Q: The target is osmotically-inducible protein Y from Methylophilaceae, possibly a single domain of it: MHRSTKTNIISSVITILLGAAASGAWAVSISEELNQSPDVKQFHELDVNNDGHLTQTEASRDSFYTKEHFNAADKNKDGKLTQQEYSDYKTAQQKKEVGRVVDDTTITTKVKANILKEEGFKGLQVGVETYKGVVQLSGFVSTKAQIQRAGEIAKAVEGVKSVKNNLNVKN

The starting minibinder is: DDDDDGDVDDLVDLIYRLLDKMEEIVGEALRDYLSSGGSPAAFARDLQERARERLDEDEMEHYQDPNMRKIILLLIRLQLQQQQQ

Predicted complex (target, then binder):
Amino acid sequence: MHRSTKTNIISSVITILLGAAASGAWAVSISEELNQSPDVKQFHELDVNNDGHLTQTEASRDSFYTKEHFNAADKNKDGKLTQQEYSDYKTAQQKKEVGRVVDDTTITTKVKANILKEEGFKGLQVGVETYKGVVQLSGFVSTKAQIQRAGEIAKAVEGVKSVKNNLNVKN
Amino acid sequence: DDDDDGDVDDLVDLIYRLLDKMEEIVGEALRDYLSSGGSPAAFARDLQERARERLDEDEMEHYQDPNMRKIILLLIRLQLQQQQQ
């Protein structure tokens, strides 16, 4: 009897739960990536009329394909995506995202290091986050002058487009 | 005390070295995962073990950084699509 189906279902649930319990949210995130269907299979599931193309409505069932992404992927502007257009655009955007995260990580590292070098900042816990070249500073410093100085340091780092300075003085 | 600017460049170099190593490690772990029919939990442990074996102490510290983990997830996604073709 192949009715290990109950065992297979339990095994799948245990794998997900054990991954989360053993390694926390990180292992769950990895499991989610490994369980993603290949783009070719996803395309065929979305192509409900099996005509080899996706309309905007069909493509939008993939949360990645907003109206803007659909229009960008539709190179010939015929209002439909071929399997190639669907897959190529997703891959290109994912590669762009890797590059963006690398760039933002580099900026964060430089900003953090330069703030820690500055006189009077050693021992302060200044939070630095970067998204698309916009640096956000958070946490507490000792003086209002330090708020302004940290913003100047962050702004001076190559690639920084703007600084959201949410530092506050601690009593 | 006079070479603090070199420290920033060293940190940036560390990030790129880590990225190069992780690209290789992810590729190796994925090839084994796909060929052996392993579980996602086993893959996550294999990835951690490969990182522990190949990364030095400074690289391992950054391996746990949230932005680095986001990059690793993107690498898994990209390389999985390539290796399943």

A: All structures and changes in binding described here are computational predictions, not laboratory measurements.

Q: The first round mutates the binder from R to Q at position 69, in helix 4. What happens?

A: The prediction is essentially unchanged, so the starting design remains the incumbent. Glutamine rests against the target's W26 just as arginine does, which suggests this contact needs no positive charge.

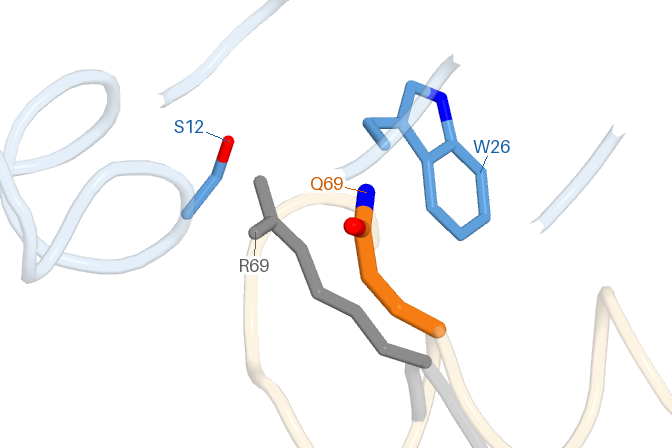
R to Q at position 69 near target S12 and W26, with the old side chain gray, the new one orange and target residues blue. These views use one predicted model apiece and draw its polar contacts as dashes; the text follows the consensus of the predictions, so the two can differ.

Q: What about R to Y at position 77, in the same helix?

A: It comes out far behind in the prediction and is dropped. Arginine lies against the target's E33 and Q94 and hydrogen-bonds to Q36. Tyrosine yields no reliable model of the complex, though a stiff, uncharged ring may be a poor match for these polar neighbors.

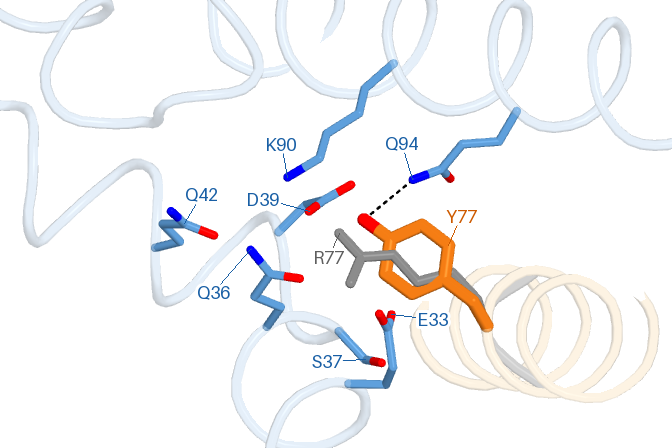
R to Y at position 77, with target residues including E33, Q36 and Q94.

Q: And A to L at position 41, in helix 2?

A: It makes no real difference in silico, and alanine stays. Alanine has no consistent contact with the target, and leucine only grazes the target's A27, apparently too little to matter.

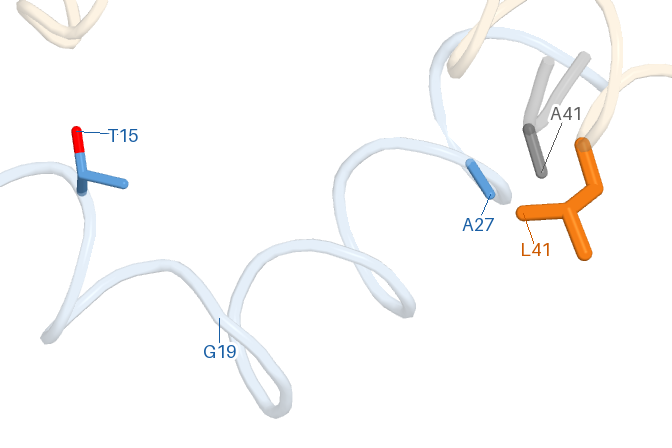
A to L at position 41, with target T15, G19 and A27.

Q: How does L to F at position 74, in helix 4, fare?

A: That is a large predicted loss, so leucine is retained. Leucine nestles against the target's E97 and V98. The phenylalanine variant cannot be placed with confidence, so crowding by the larger ring is only a guess.

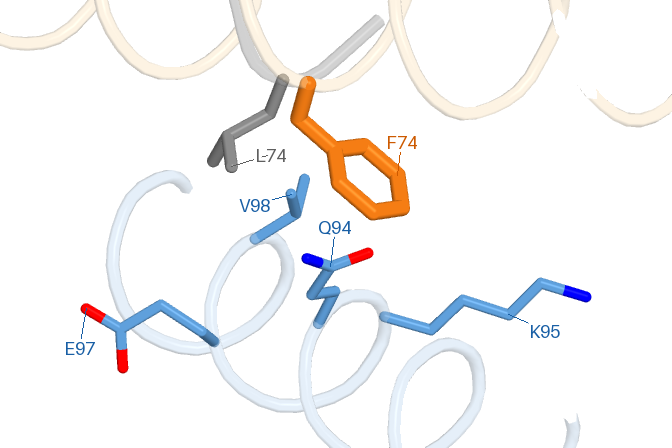
L to F at position 74, with target Q94, K95, E97 and V98.

Q: One turn along comes L to I at position 78. What is the result?

A: It outperforms the incumbent in silico and replaces it. Both side chains touch the target's Q94 and K95, while the binder's A44 loses contact with target I30. Isoleucine branches closer to the backbone and may fit more snugly, but the contacts do not explain the gain.

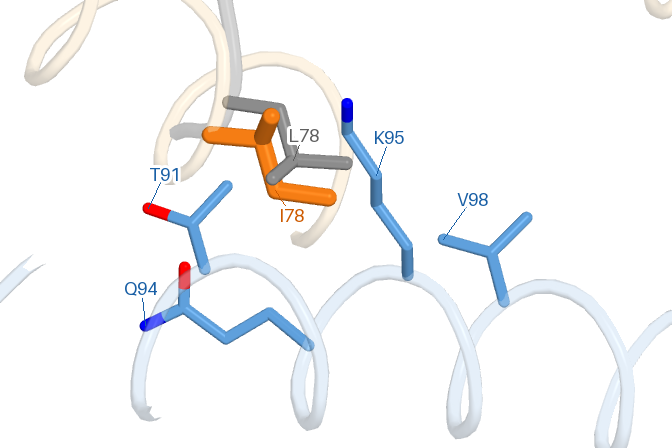
L to I at position 78, with target T91, Q94, K95 and V98.

Q: With I78 in place, what does R to H at position 77 do?

A: It comes out behind in the prediction and is discarded. In this incumbent, arginine forms a salt bridge with the target's E33. Histidine hydrogen-bonds to target E33, Q36 and Q94, but it is shorter and mostly uncharged, and those bonds seem not to make up for the missing charge pair.

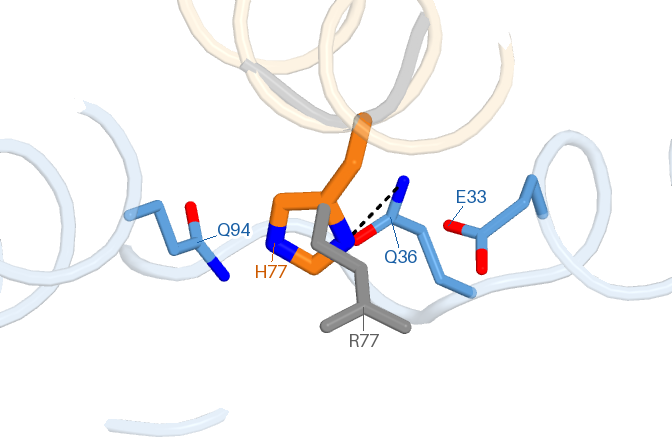
R to H at position 77, with target E33, Q36 and Q94.

Q: What follows from L to N at position 74?

A: It underperforms badly in silico, and leucine stays. Asparagine keeps the contact with target V98 but gives up E97. Elsewhere, binder I15 and I71 separate from target T109 and V102, and binder N67 loses its hydrogen bond to target T105. With phenylalanine also losing, the site appears to want both leucine's size and its nonpolar character.

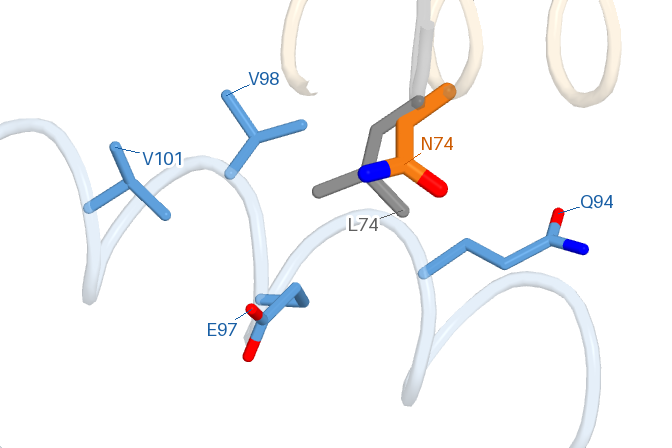
L to N at position 74, with target Q94, E97, V98 and V101.

Q: How about R to L at position 69?

A: The result is a predicted loss, so arginine remains. Leucine still meets the target's W26, but binder I72 loses W26 and binder I76 loses target I30. Since glutamine is tolerated, a long side chain with a polar tip may suit this spot better than a branched hydrophobic one.

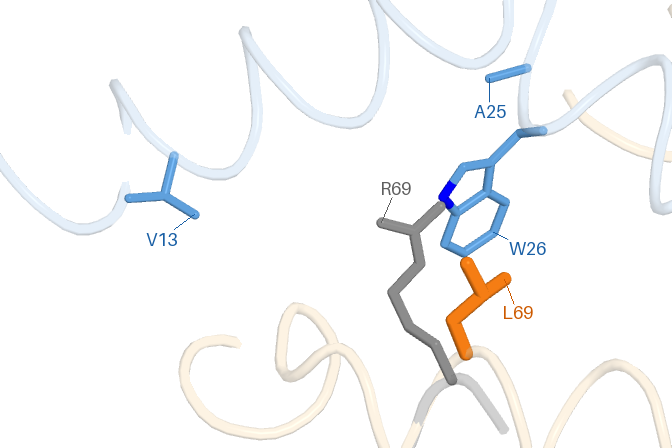
R to L at position 69, with target V13, A25 and W26.

Q: Near the end of helix 4, what comes of Q to L at position 81?

A: It falls far behind in the prediction and is not kept. Glutamine touches P38 and D39 in the target and hydrogen-bonds to the D39 backbone. Leucine still touches D39, but its side chain cannot hydrogen-bond, a likely cause of the loss. The bond from binder N67 to target T105 also disappears.

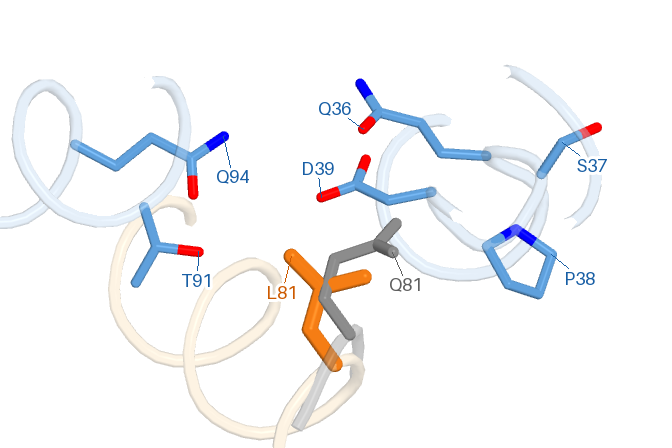
Q to L at position 81, with target residues including P38 and D39.

Q: And I to R at position 76, in the same helix?

A: A large predicted loss rules it out. Isoleucine makes a hydrophobic contact with the target's I30, whereas arginine gives no trustworthy binding arrangement. Putting a charge into this nonpolar patch is plausibly the problem.

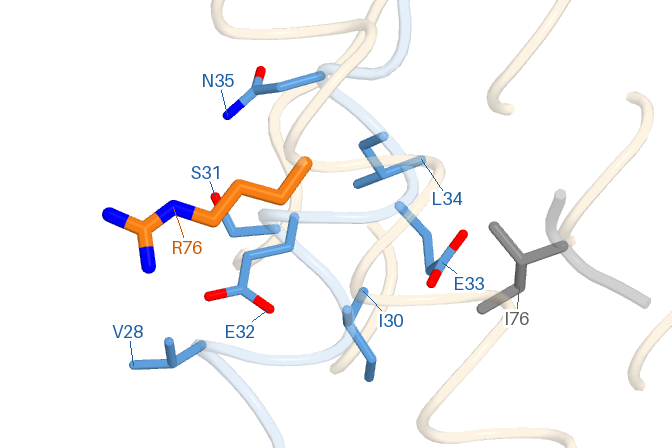
I to R at position 76, overlaid on the earlier design's pose, with target residues including I30, E33 and L34.

Q: Over in helix 1, how does D to E at position 4 compare?

A: The prediction is level, and aspartate stays. Both versions hydrogen-bond to the target's K117 through the backbone, which should depend little on side-chain length. Glutamate also leans against K117, with no evident benefit.

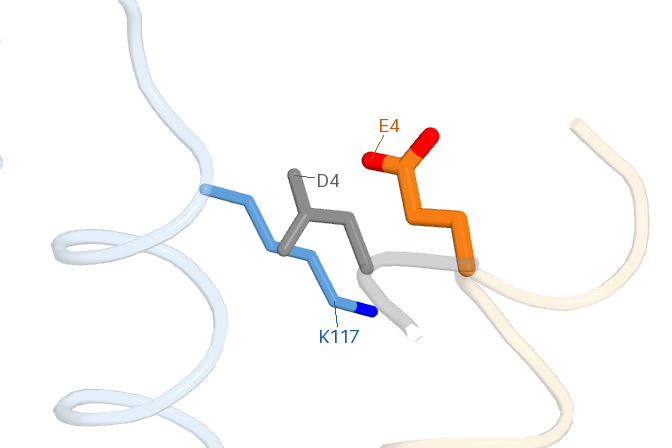
D to E at position 4 beside target K117, with the old binder overlaid on the new pose.

Q: What does Q to N at position 81 bring?

A: It brings a predicted gain and becomes the incumbent. Asparagine gives up the target's P38 but keeps the hydrogen bond to the D39 backbone and adds one to the D39 side chain. Binder L19, R77 and L80 lose contact with target V102, Q94 and L34, respectively. Given the leucine result, an amide seems valuable here, and the shorter one may be better aligned with D39.

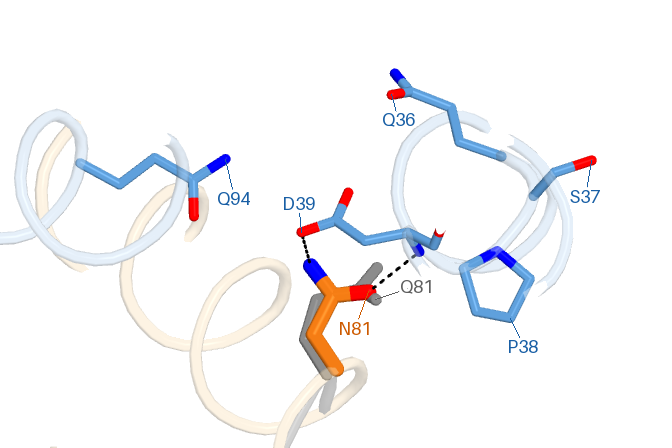
Q to N at position 81, with target Q36, S37, P38, D39 and Q94.

Q: Now that N81 is included, what about D to Y at position 3, in helix 1?

A: It neither gains nor loses in silico, so it is left out. Aspartate has no lasting contact, while tyrosine reaches the target's A113, L116 and K117. Binder L74 and R77 also pick up contacts, but binder D4 loses its backbone hydrogen bond to K117. Covering more target surface need not improve a design.

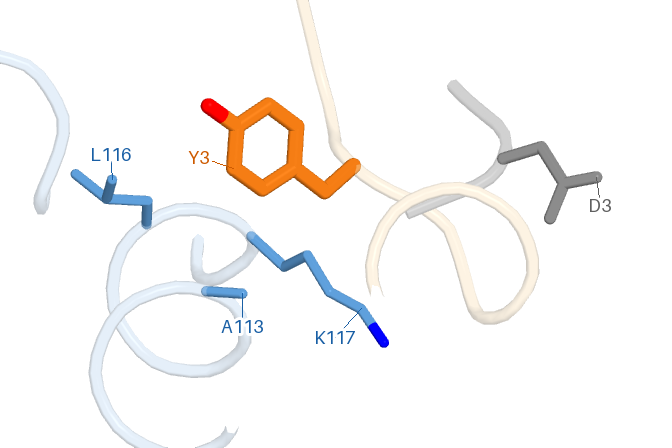
D to Y at position 3 near target A113, L116 and K117, with the old binder overlaid on the new pose.

Q: How does R to Q at position 77 turn out?

A: It underperforms in silico, and arginine is retained. Glutamine hydrogen-bonds to the target's Q36 and Q94, and binder L80 regains target L34, but the salt bridge to target E33 is gone. As with tyrosine and histidine, losing arginine's reach and charge is the likely cost.

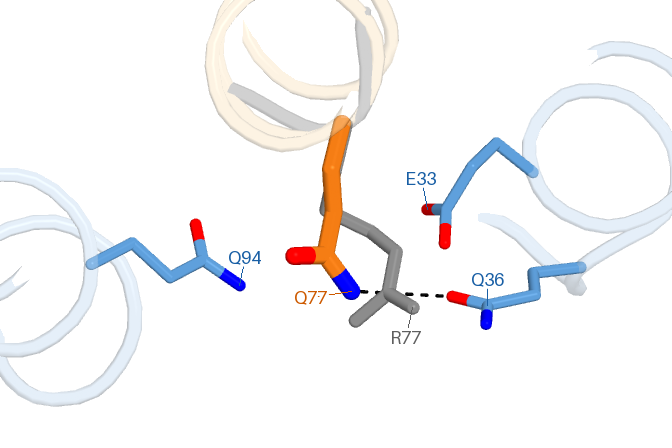
R to Q at position 77, with target E33, Q36 and Q94.

Q: What about L to Y at position 80, also in helix 4?

A: This comes out ahead in the prediction and takes over as incumbent. Leucine only skims the target's E33 and L34, whereas tyrosine settles against L34 and P38, probably helped by its greater reach. Binder L19, L30 and L47 gain hydrophobic contacts with target V102, L34 and I30, respectively. The gain comes despite binder N67 losing its hydrogen bond to target T105 and binder R77 its salt bridge to target E33.

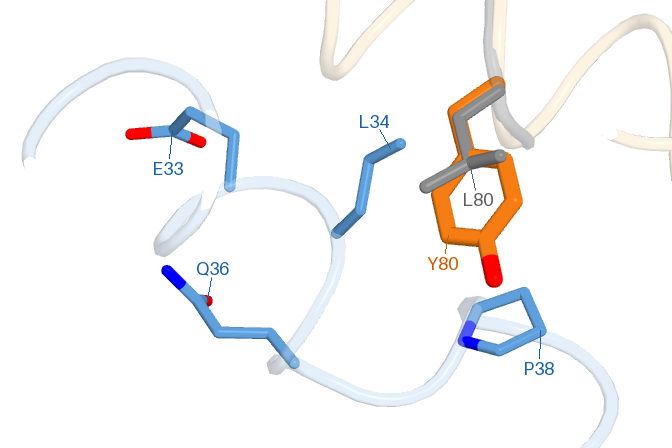
L to Y at position 80, with target E33, L34, Q36 and P38.

Q: Does R to Q at position 69 behave differently with Y80 present?

A: No, the prediction is again about even, and arginine stays. Glutamine preserves the contact with target W26, and a new hydrogen bond from binder Q48 to target S23 brings no clear advantage.

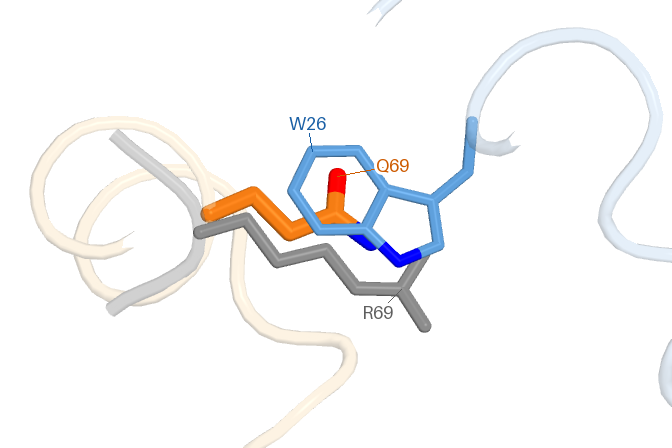
R to Q at position 69, beside target W26.

Q: And Y to R at position 80?

A: The two are roughly tied in silico, so tyrosine is kept. Arginine gives up the target's P38 but still touches L34, and it hydrogen-bonds to the backbone of L34 and Q36. Binder R77 recovers its salt bridge to target E33, while binder L30, Q48 and L73 lose contacts. Long side chains of quite different chemistry seem able to serve here.

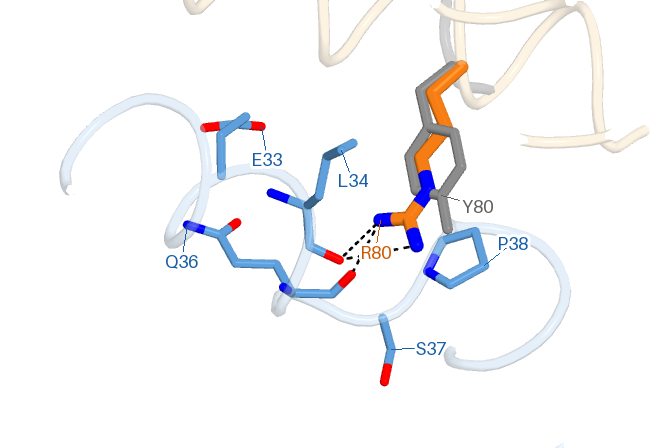
Y to R at position 80, with target E33, L34, Q36, S37 and P38.

Q: What happens with A to V at position 44, in helix 2?

A: There is no appreciable predicted change, and alanine remains. Both residues contact the target's A27 and I30. Binder R77 regains its salt bridge to target E33, but binder L30, L47 and Q48 lose contacts, so the effects may cancel.

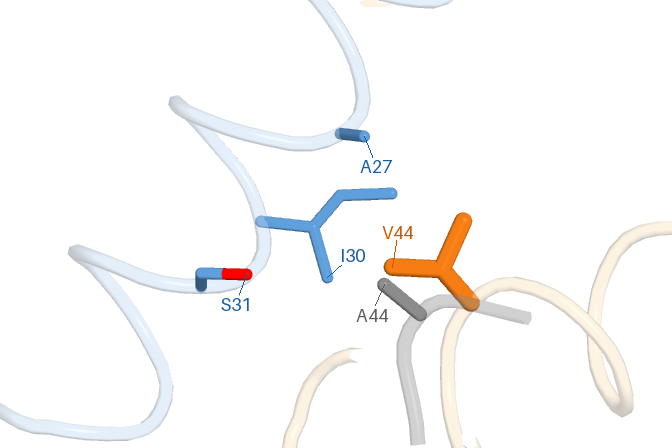
A to V at position 44, with target A27, I30 and S31.

Q: Which design is best overall?

A: The one carrying L to I at position 78, Q to N at position 81 and L to Y at position 80. It comes out far ahead of the start in the prediction, with a confidently modelled interface.

Its sequence is: DDDDDGDVDDLVDLIYRLLDKMEEIVGEALRDYLSSGGSPAAFARDLQERARERLDEDEMEHYQDPNMRKIILLLIRIQYNQQQQ

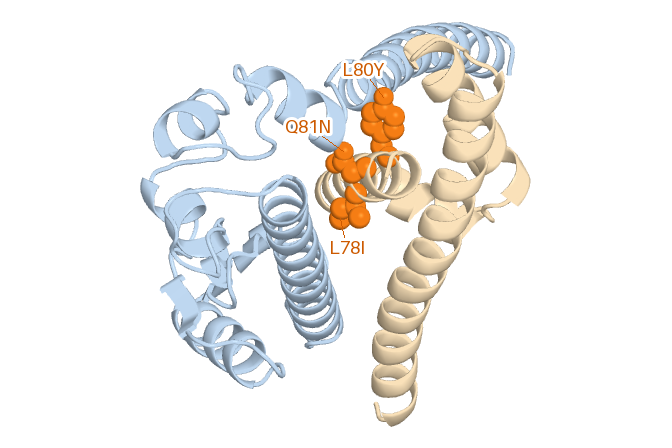
The final complex, with the target pale blue, the binder pale orange and side chains that differ from the start shown as orange spheres.

Q: What does this target want from a binder?

A: The predictions favor a well-fitted helix 4. They prefer leucine at binder position 74 against target V98, and isoleucine at 76, near target I30, and at 78, against target Q94 and K95. Position 77 does best with arginine, which pairs with target E33 in some models and D39 in the final one. Position 80 suits tyrosine or arginine reaching target L34, and 81 suits an amide, preferably asparagine, bonding to target D39. Position 69 accepts arginine or glutamine beside target W26.

Helix 1 lines the target from V102 to K117 and helix 2 covers I30 and L34, mostly through hydrophobic side chains whose importance is untested. Added bulk at binder positions 3, 4, 41 and 44 brings no predicted benefit. The predictions argue against phenylalanine or asparagine at 74, arginine at 76, tyrosine, histidine or glutamine at 77, and leucine at 69 or 81.